The target was the histidine-containing phosphotransfer protein from Asparagus officinalis.

Target sequence: MASMNPKERRDAFADSMIAEGLLDQQFNQLLMLEEDGGGFLVEVIKLFCDDSERMISELSSLIDQPVVDFQKVGSFVHQLKGSSSSIGAHNIMVACMHFRQFCEQNDKQGCFRALNAVKNEYYRLQAKFNILVQLSREC

Starting minibinder sequence: QEEEERRRREEMREERREMQEAFLLLLKLASKMGDDDGDDDEAMELYDEAQEMLYEQVDELVEAQ

The predicted pose of the binder on its target:
């Protein structure tokens, strides 16, 4: 283990997430808003993950219907895109942009594939966020 | 002199907390906009504008440190 203090370990892990492309530079702005001993980052990550899982579940239910309500699908996709952009989750945001295109084309099969791409990107990010939350709580 | 410097630092901390609260509010509002299928187009545009304004204020706060 490096001789870094907890804050340095948290920040280094967040930097690695950005270098890997899971997060973009907007996440640095959130990191800089965090206070010593504060819970802001944990609250943001928890809210994002809870909302993302809810929206993904709703999207799955809608797309699984025999007749897809593409307007409602598009609304949830827009929400998820905005959420992802806010936290700096670039890959999820891009996946949502592709997802929206399939919604506009009323392409059910395209939406199914796009939802799977969103899920994959979300689970990769969530796994890293779980570690970042643990490191943040040690600060 | 010292009182004015302490007062300035307290103002900076308060601005940071206000930005934290504003960001959390924006994230919570995003999760609600799709639930009702209401006036989503204008609401989403206002959300995007508010988010952009918030990040501009964050950049100013960081540079002031």
């Amino acid at each position: 283990m490096a001789s870094m203090n907890p804050k340095e370990r948290r920040d280094a892990f967040a930097d690695s997430m950005i270098a890997e492309g899971l997060l973009d530079q907007q996440f640095n702005q959130l990191l800089m808003l965090e206070e010593d001993g504060g819970g802001f980052l944990v609250e943001v990550i928890k809210l994002f993950c809870d909302d993302s899982e809810r929206m993904i579940s709703e999207l799955s239910s809608l797309i699984d219907q025999p007749v897809v309500d593409f307007q409602k699908v598009g609304s949830f996709v827009h929400q998820l895109k905005g959420s992802s952009s806010s936290i700096g989750a670039h890959n999820i945001m891009v996946a949502c942009m592709h997802f929206r295109q399939f919604c506009e084309q009323n392409d059910k099969q395209g939406c199914f594939r796009a939802l799977n791409a969103v899920k994959n990107e979300y689970y990769r990010l969530q796994a890293k966020f779980n570690i970042l939350v643990q490191l943040s709580r040690e600060c | 002199q010292e009182e004015e410097e302490r007062r300035r630092r307290e103002e900076m901390r308060e601005e940071r907390r206000e930005m934290q609260e504003a960001f959390l509010l924006l994230l919570k509002l995003a999760s609600k906009m799709g639930d009702d299928d209401g006036d989503d187009d204008e609401a989403m545009e206002l959300y995007d504008e508010a988010q952009e304004m918030l990040y501009e204020q964050v950049d100013e706060l960081v540079e002031a440190q």

All structures and effects on binding described here were computed, not measured.

Trial 1 changed the binder's L to N at position 24 and G to Y at position 34, giving a far poorer predicted binder than the starting design. The variant could not be placed reliably on the target. L24, in the first helix, had rested against target F40, E43 and V44, while G34, in the loop, had grazed target S75 and Q79. A polar asparagine may have suited that largely nonpolar patch badly, or tyrosine may have crowded the loop. Both edits were dropped.

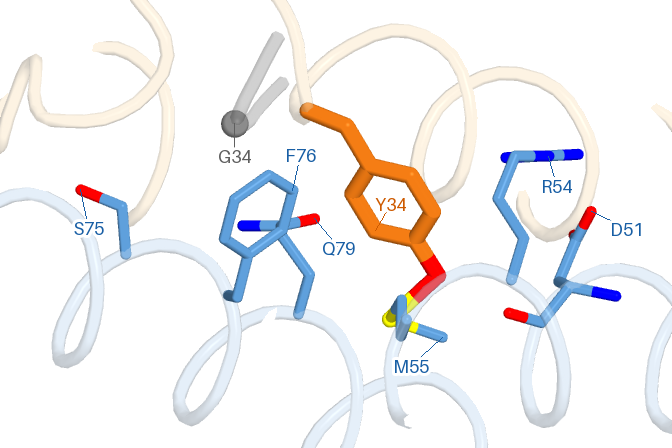
G to Y at binder position 34 near target R54, S75 and Q79, with the old residue gray, the new side chain orange and target residues blue. Throughout, dashed lines are the polar contacts of just the one model drawn; the text follows the consensus of the predictions, so the two can differ.

Trial 2 changed S to A at position 31, G to P at position 38 and L to F at position 61. The result was a better predicted binder. Binder A31 stayed against target D51 but lacked the serine's backbone hydrogen bond to target R54. In the loop, P38 met target Q71 and S75, where glycine had made no lasting contact. F61, like the leucine, only brushed target L33. Binder M33 and D39 gained hydrogen bonds to target Q79 and Q71, respectively. Proline may have steadied the loop, though no edit was isolated. All three were carried forward.

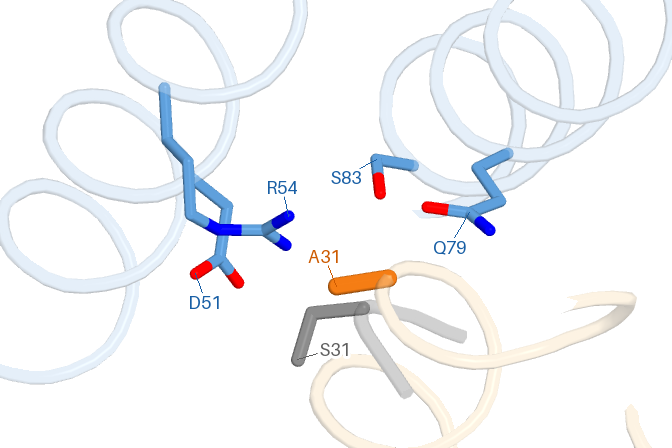
S to A at binder position 31, with target D51, R54, Q79 and S83.

Trial 3, with R to Y at position 16, Q to R at position 20 and M to R at position 44, produced a far poorer predicted binder than the best design so far. Binder R16 had hydrogen-bonded to the backbone of target M32, L33 and E34 and lain against E35; tyrosine only touched L33. Binder R20 added a salt bridge to target E35 and R44 a hydrogen bond to target H78, but the binder's loop lost bonds to target Q71 and Q79. Losing R16's hold on the backbone plausibly outweighed the gains. None of the edits was kept.

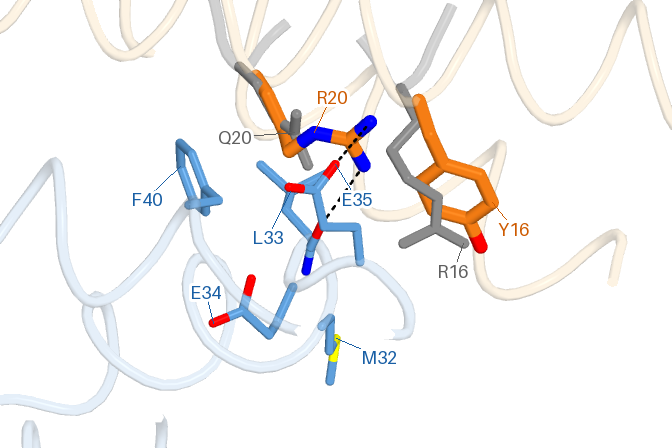
R to Y at binder position 16 and Q to R at position 20, with target M32, L33, E34, E35 and F40.

Trial 4 changed K to S at position 28 and V to A at position 62, and the variant was about as good a predicted binder as the best design so far. Binder S28 hardly reached target L47, which the lysine had leaned on, while A62 still met target M32. Binder P38 and D39 lost touch with target Q71. These contacts seemed dispensable, but the edits brought no gain and were left out.

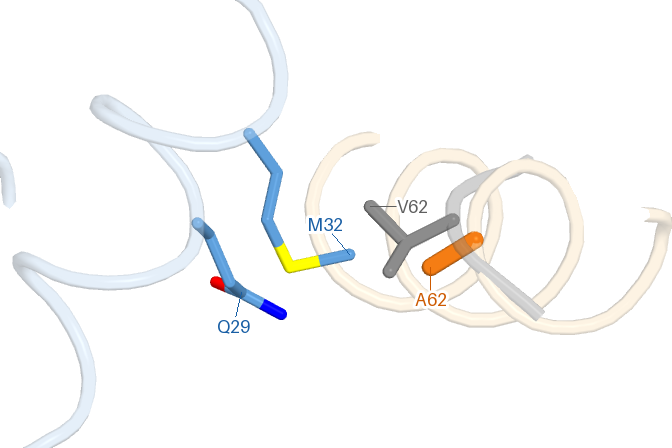
V to A at binder position 62, beside target Q29 and M32.

In trial 5, R to H at position 16 and M to Q at position 33 made a far poorer predicted binder. Binder H16 still lay against target L33 and E35 but lost the arginine's hydrogen bonds to the target backbone, perhaps because it was too short. In the loop, Q33 gave up the methionine's contact with target H78 and backbone bond to target Q79. Nearby contacts shifted: binder D35 gained a salt bridge to target R54, while binder A30 and A31 left target G82 and D51. Either edit could have been responsible, and both were discarded.

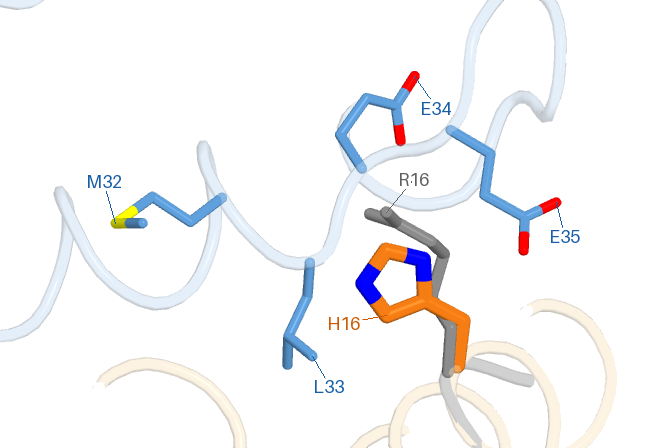
R to H at binder position 16, with target M32, L33, E34 and E35.

Trial 6 made a single edit, M to T at position 44, and yielded a better predicted binder. In the binder's second helix, threonine kept the methionine's contact with target H78 and added a hydrogen bond to it. The gain came although binder P38 and D39 let go of target Q71. A compact hydroxyl side chain apparently suited the histidine; R44 had also bonded to it in trial 3, but the other edits there obscured its effect. T44 was carried forward.

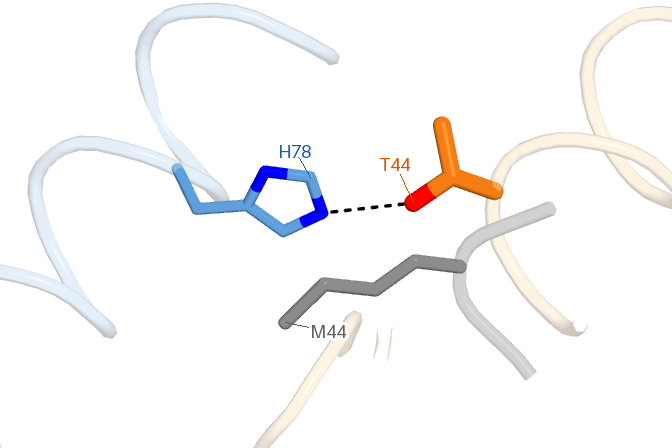
M to T at binder position 44, next to target H78.

Trial 7 combined F to L at position 23, Y to A at position 47 and Q to T at position 51, for a poorer predicted binder. Binder F23 had nestled among target L30, F40, V44 and S86, whereas leucine reached only L30. Binder A47 lost the tyrosine's light touch on target G82 and S86, and T51 nearly lost the glutamine's contact with S86. Each smaller side chain covered less of the target, which probably explained the decline. The edits were not retained.

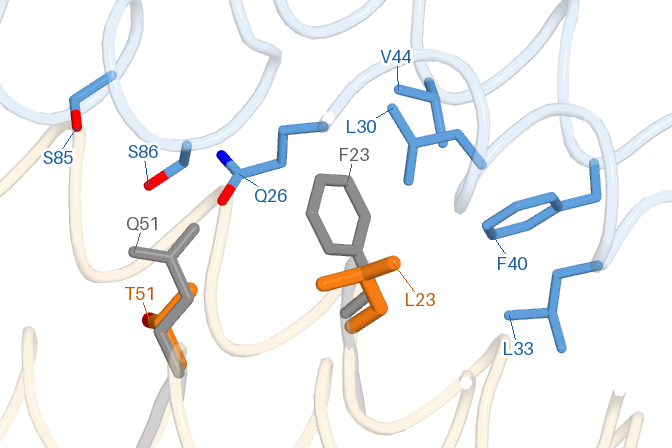
F to L at binder position 23 and Q to T at position 51, with target L30, F40, V44 and S86.

Trial 8 changed Q to P at position 20, F to Y at position 23 and L to A at position 24. This was a far poorer predicted binder, with no dependable placement on the target. All three original residues had touched target F40, and binder Q20 had also hydrogen-bonded to the backbone of target L33. Proline may have distorted the first helix, while alanine removed nonpolar bulk and tyrosine added polarity. Their effects could not be separated, and all were dropped.

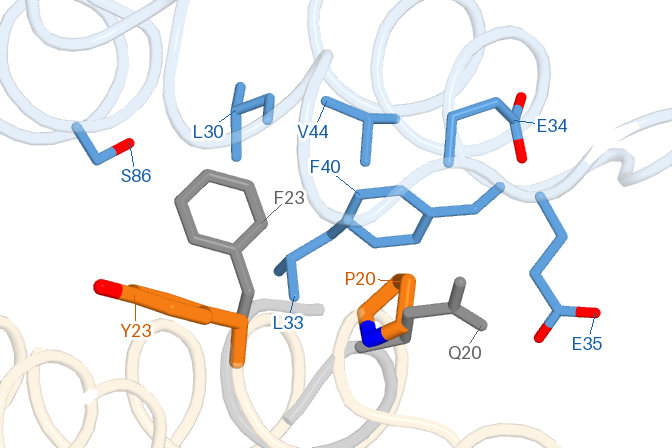
F to Y at binder position 23 and Q to P at position 20, laid onto the earlier design's pose beside target L30, L33, F40 and V44.

Trial 9 changed only Y to L at position 47 and gave a poorer predicted binder. Binder Y47 had skimmed target G82 and S86, and leucine made no persistent contact. Binder D35 also lost its hydrogen bond to target Q79, while P38 gained a backbone bond to target S75. Tyrosine's reach or hydroxyl may have mattered more than its light contact suggested, since it had bonded to target S86 in the starting design. Y47 stayed.

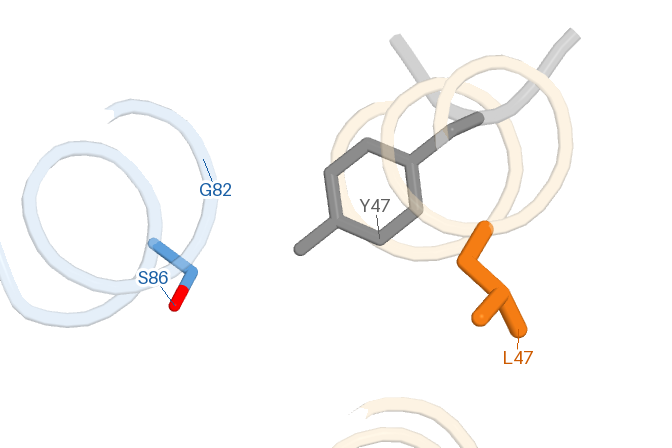
Y to L at binder position 47, near target G82 and S86.

Trial 10 changed L to M at position 27 and A to R at position 31, and a poorer predicted binder resulted. Binder M27 kept the leucine's contact with target L47 and exchanged S83 for V44 and F48. Binder R31 formed a salt bridge with target D51, and binder D35 traded its bond to target Q79 for a salt bridge with R54. The contacts did not clearly explain the decline. Neither edit was adopted.

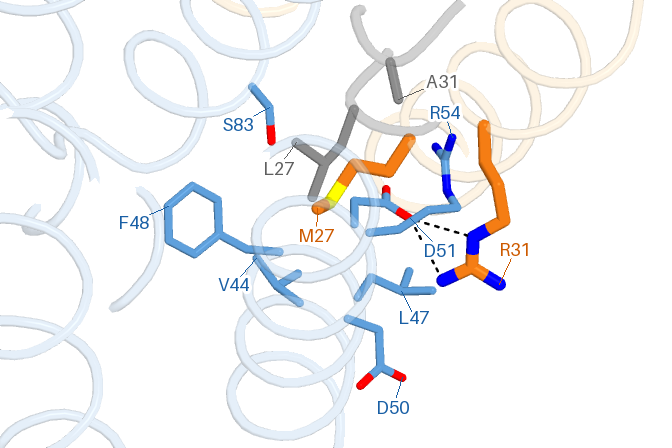
L to M at binder position 27 and A to R at position 31, with target V44, L47, F48, D51 and S83.

With L to M at position 24 and K to R at position 32, trial 11 gave a comparable predicted binder to the best design so far. Binder M24 covered target F40, E43 and V44 as leucine had, and extended to L47. Binder R32, like the lysine, only grazed target Q79. Preserving nonpolar bulk at one site and charge at the other probably explained the tolerance. The edits were not carried forward.

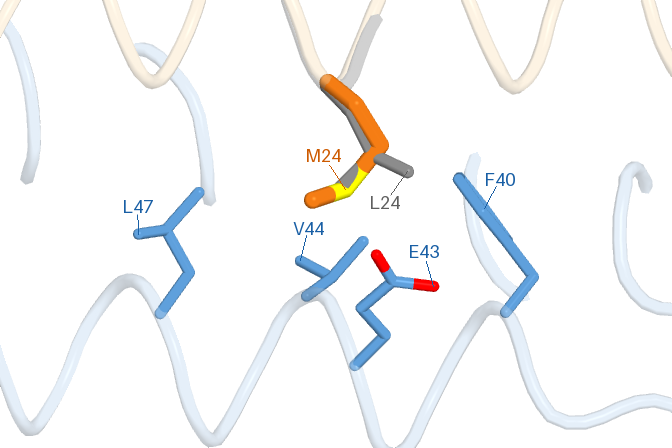
L to M at binder position 24, against target F40, E43, V44 and L47.

Trial 12's one edit, K to V at position 28, made a poorer predicted binder. The binder's valine scarcely reached target L47, against which the lysine had rested. Serine had also lost most of that contact in trial 4 with no overall penalty, so contact alone did not explain the result. Valine's branched, nonpolar side chain may have suited this helical site less well. K28 was retained.

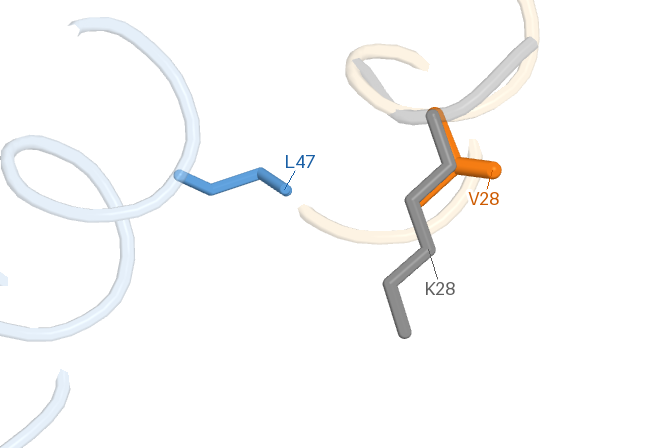
K to V at binder position 28, beside target L47.

Trial 13 changed R to N at position 16 and D to E at position 35; the variant was a far poorer predicted binder. Binder N16 kept a hydrogen bond to the backbone of target L33 but lost the arginine's bond to M32 and contact with E35. In the binder's loop, E35 formed a salt bridge with target R54 in place of the aspartate's bond to Q79. Together with trials 3 and 5, this pointed to a need for arginine's reach and hydrogen-bond donors, although position 16 was never edited alone. Both edits were dropped.

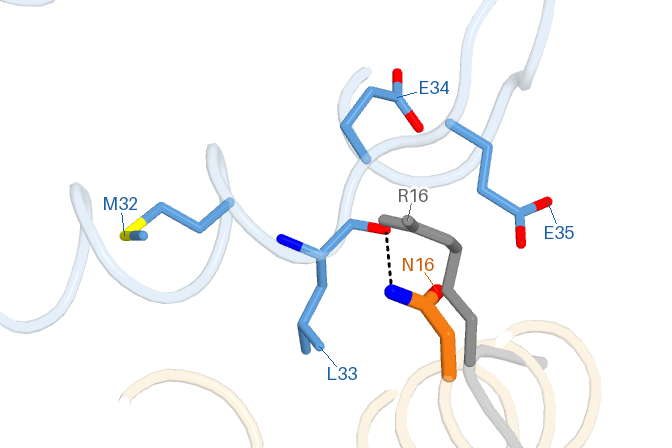
R to N at binder position 16, with target M32, L33, E34 and E35.

Trial 14 changed D to E at position 48 and V to I at position 58, producing a better predicted binder. Binder E48 just reached target K81, where aspartate had made no stable contact, and I58 lay against target Q29 and L33 as valine had. Binder Q20 gained contact with target L33, and binder F23 and L27 with target I87. The slightly larger side chains may have seated the helices more snugly, though neither could be credited alone. Both were carried forward.

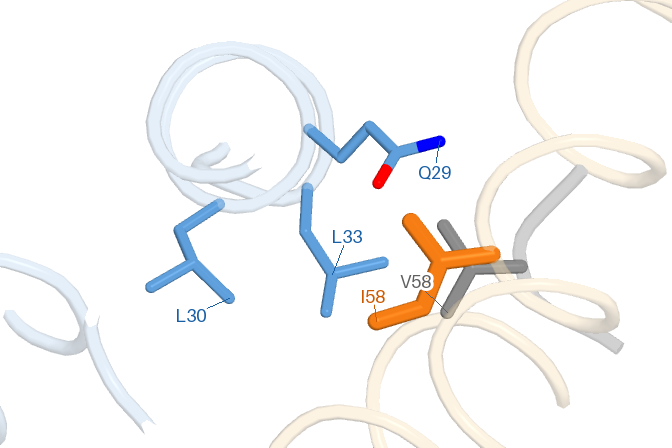
V to I at binder position 58, with target Q29, L30 and L33.

In trial 15, A to Q at position 30, G to T at position 34 and Q to R at position 51 led to a poorer predicted binder. Binder Q30 kept the alanine's contact with target G82 but lost S83, and T34 lacked the glycine's backbone bond to target S75. Binder R51 still touched target S86 but gave up the glutamine's hydrogen bonds to S85 and S86. Binder A31 and M33 also parted from target Q79 and H78, respectively. Larger side chains may have held the binder off this close-fitting surface. None was kept.

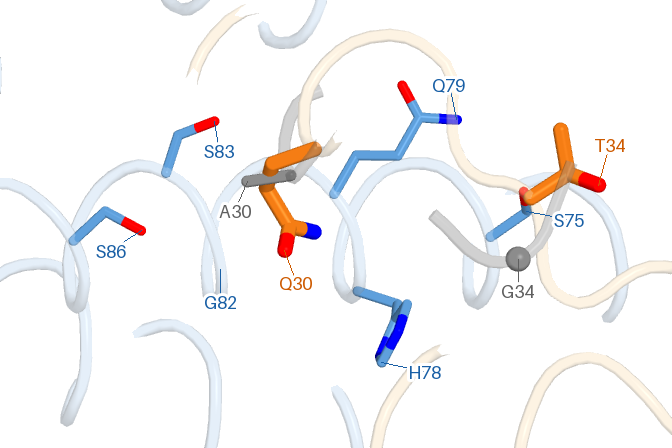
A to Q at binder position 30 and G to T at position 34, with target S75, Q79, G82 and S83.

Trial 16 changed F to Y at position 23, K to R at position 32 and D to I at position 39, and was a poorer predicted binder than the best design so far. Binder Y23 hydrogen-bonded to target S86, but both it and binder L27 lost contact with target I87. Binder R32 came near the similarly charged target R54, while I39 gained contact with target S75 and H78. Looser nonpolar packing or charge repulsion may have outweighed the additions. The edits were discarded.

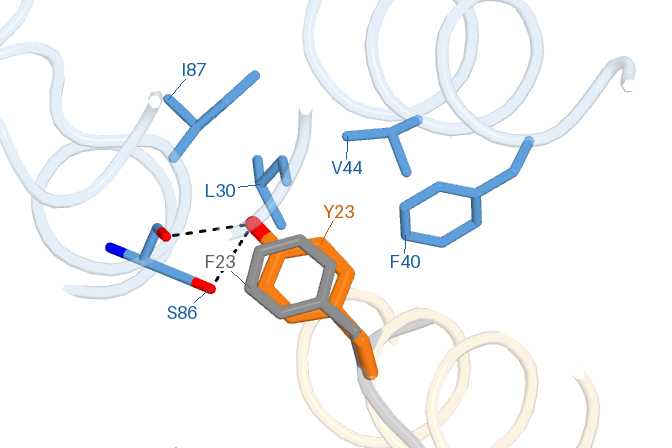
F to Y at binder position 23, among target L30, F40, V44, S86 and I87.

The best design overall came from trial 14. It carried A31, P38, T44, E48, I58 and F61 and was a far better predicted binder than the starting design, with a confidently modelled interface.

Final sequence: QEEEERRRREEMREERREMQEAFLLLLKLAAKMGDDDPDDDEATELYEEAQEMLYEQIDEFVEAQ

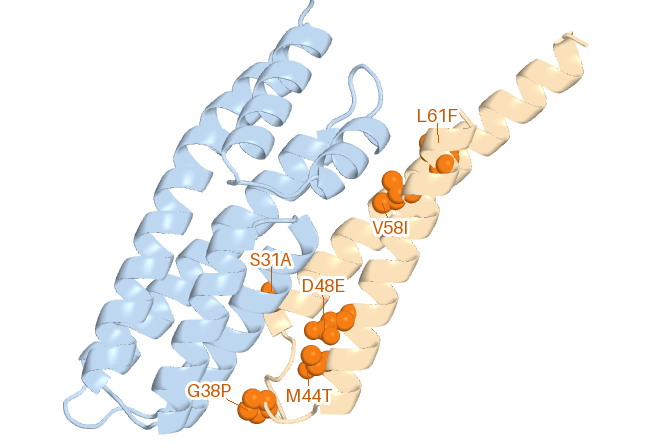
The whole final complex, with the target pale blue, the binder pale orange and side chains that differ from the start as orange spheres.

The predictions favored a first helix with arginine at position 16 and glutamine at 20 to bond to the target backbone around L33. They favored phenylalanine at 23, leucine or methionine at 24 and leucine at 27 to cover the nonpolar surface of target L30, F40, V44, L47 and I87. Small residues at binder positions 30, 31 and 34, with M33 and P38, suited the close approach to target S75, H78, Q79 and G82. In the second helix, they favored threonine at 44 for target H78, tyrosine at 47 and glutamine at 51 for the target's S85 and S86 region, and isoleucine at 58 against target Q29 and L33, tested together with glutamate at 48.

Single edits argued against leucine at binder position 47 and valine at 28. Combined edits argued, less directly, against replacing R16 or F23, putting small or polar residues at 24, enlarging positions 30, 31 and 34, or placing proline in the first helix. New salt bridges were not enough to make a better predicted binder when existing hydrogen bonds or packing were lost.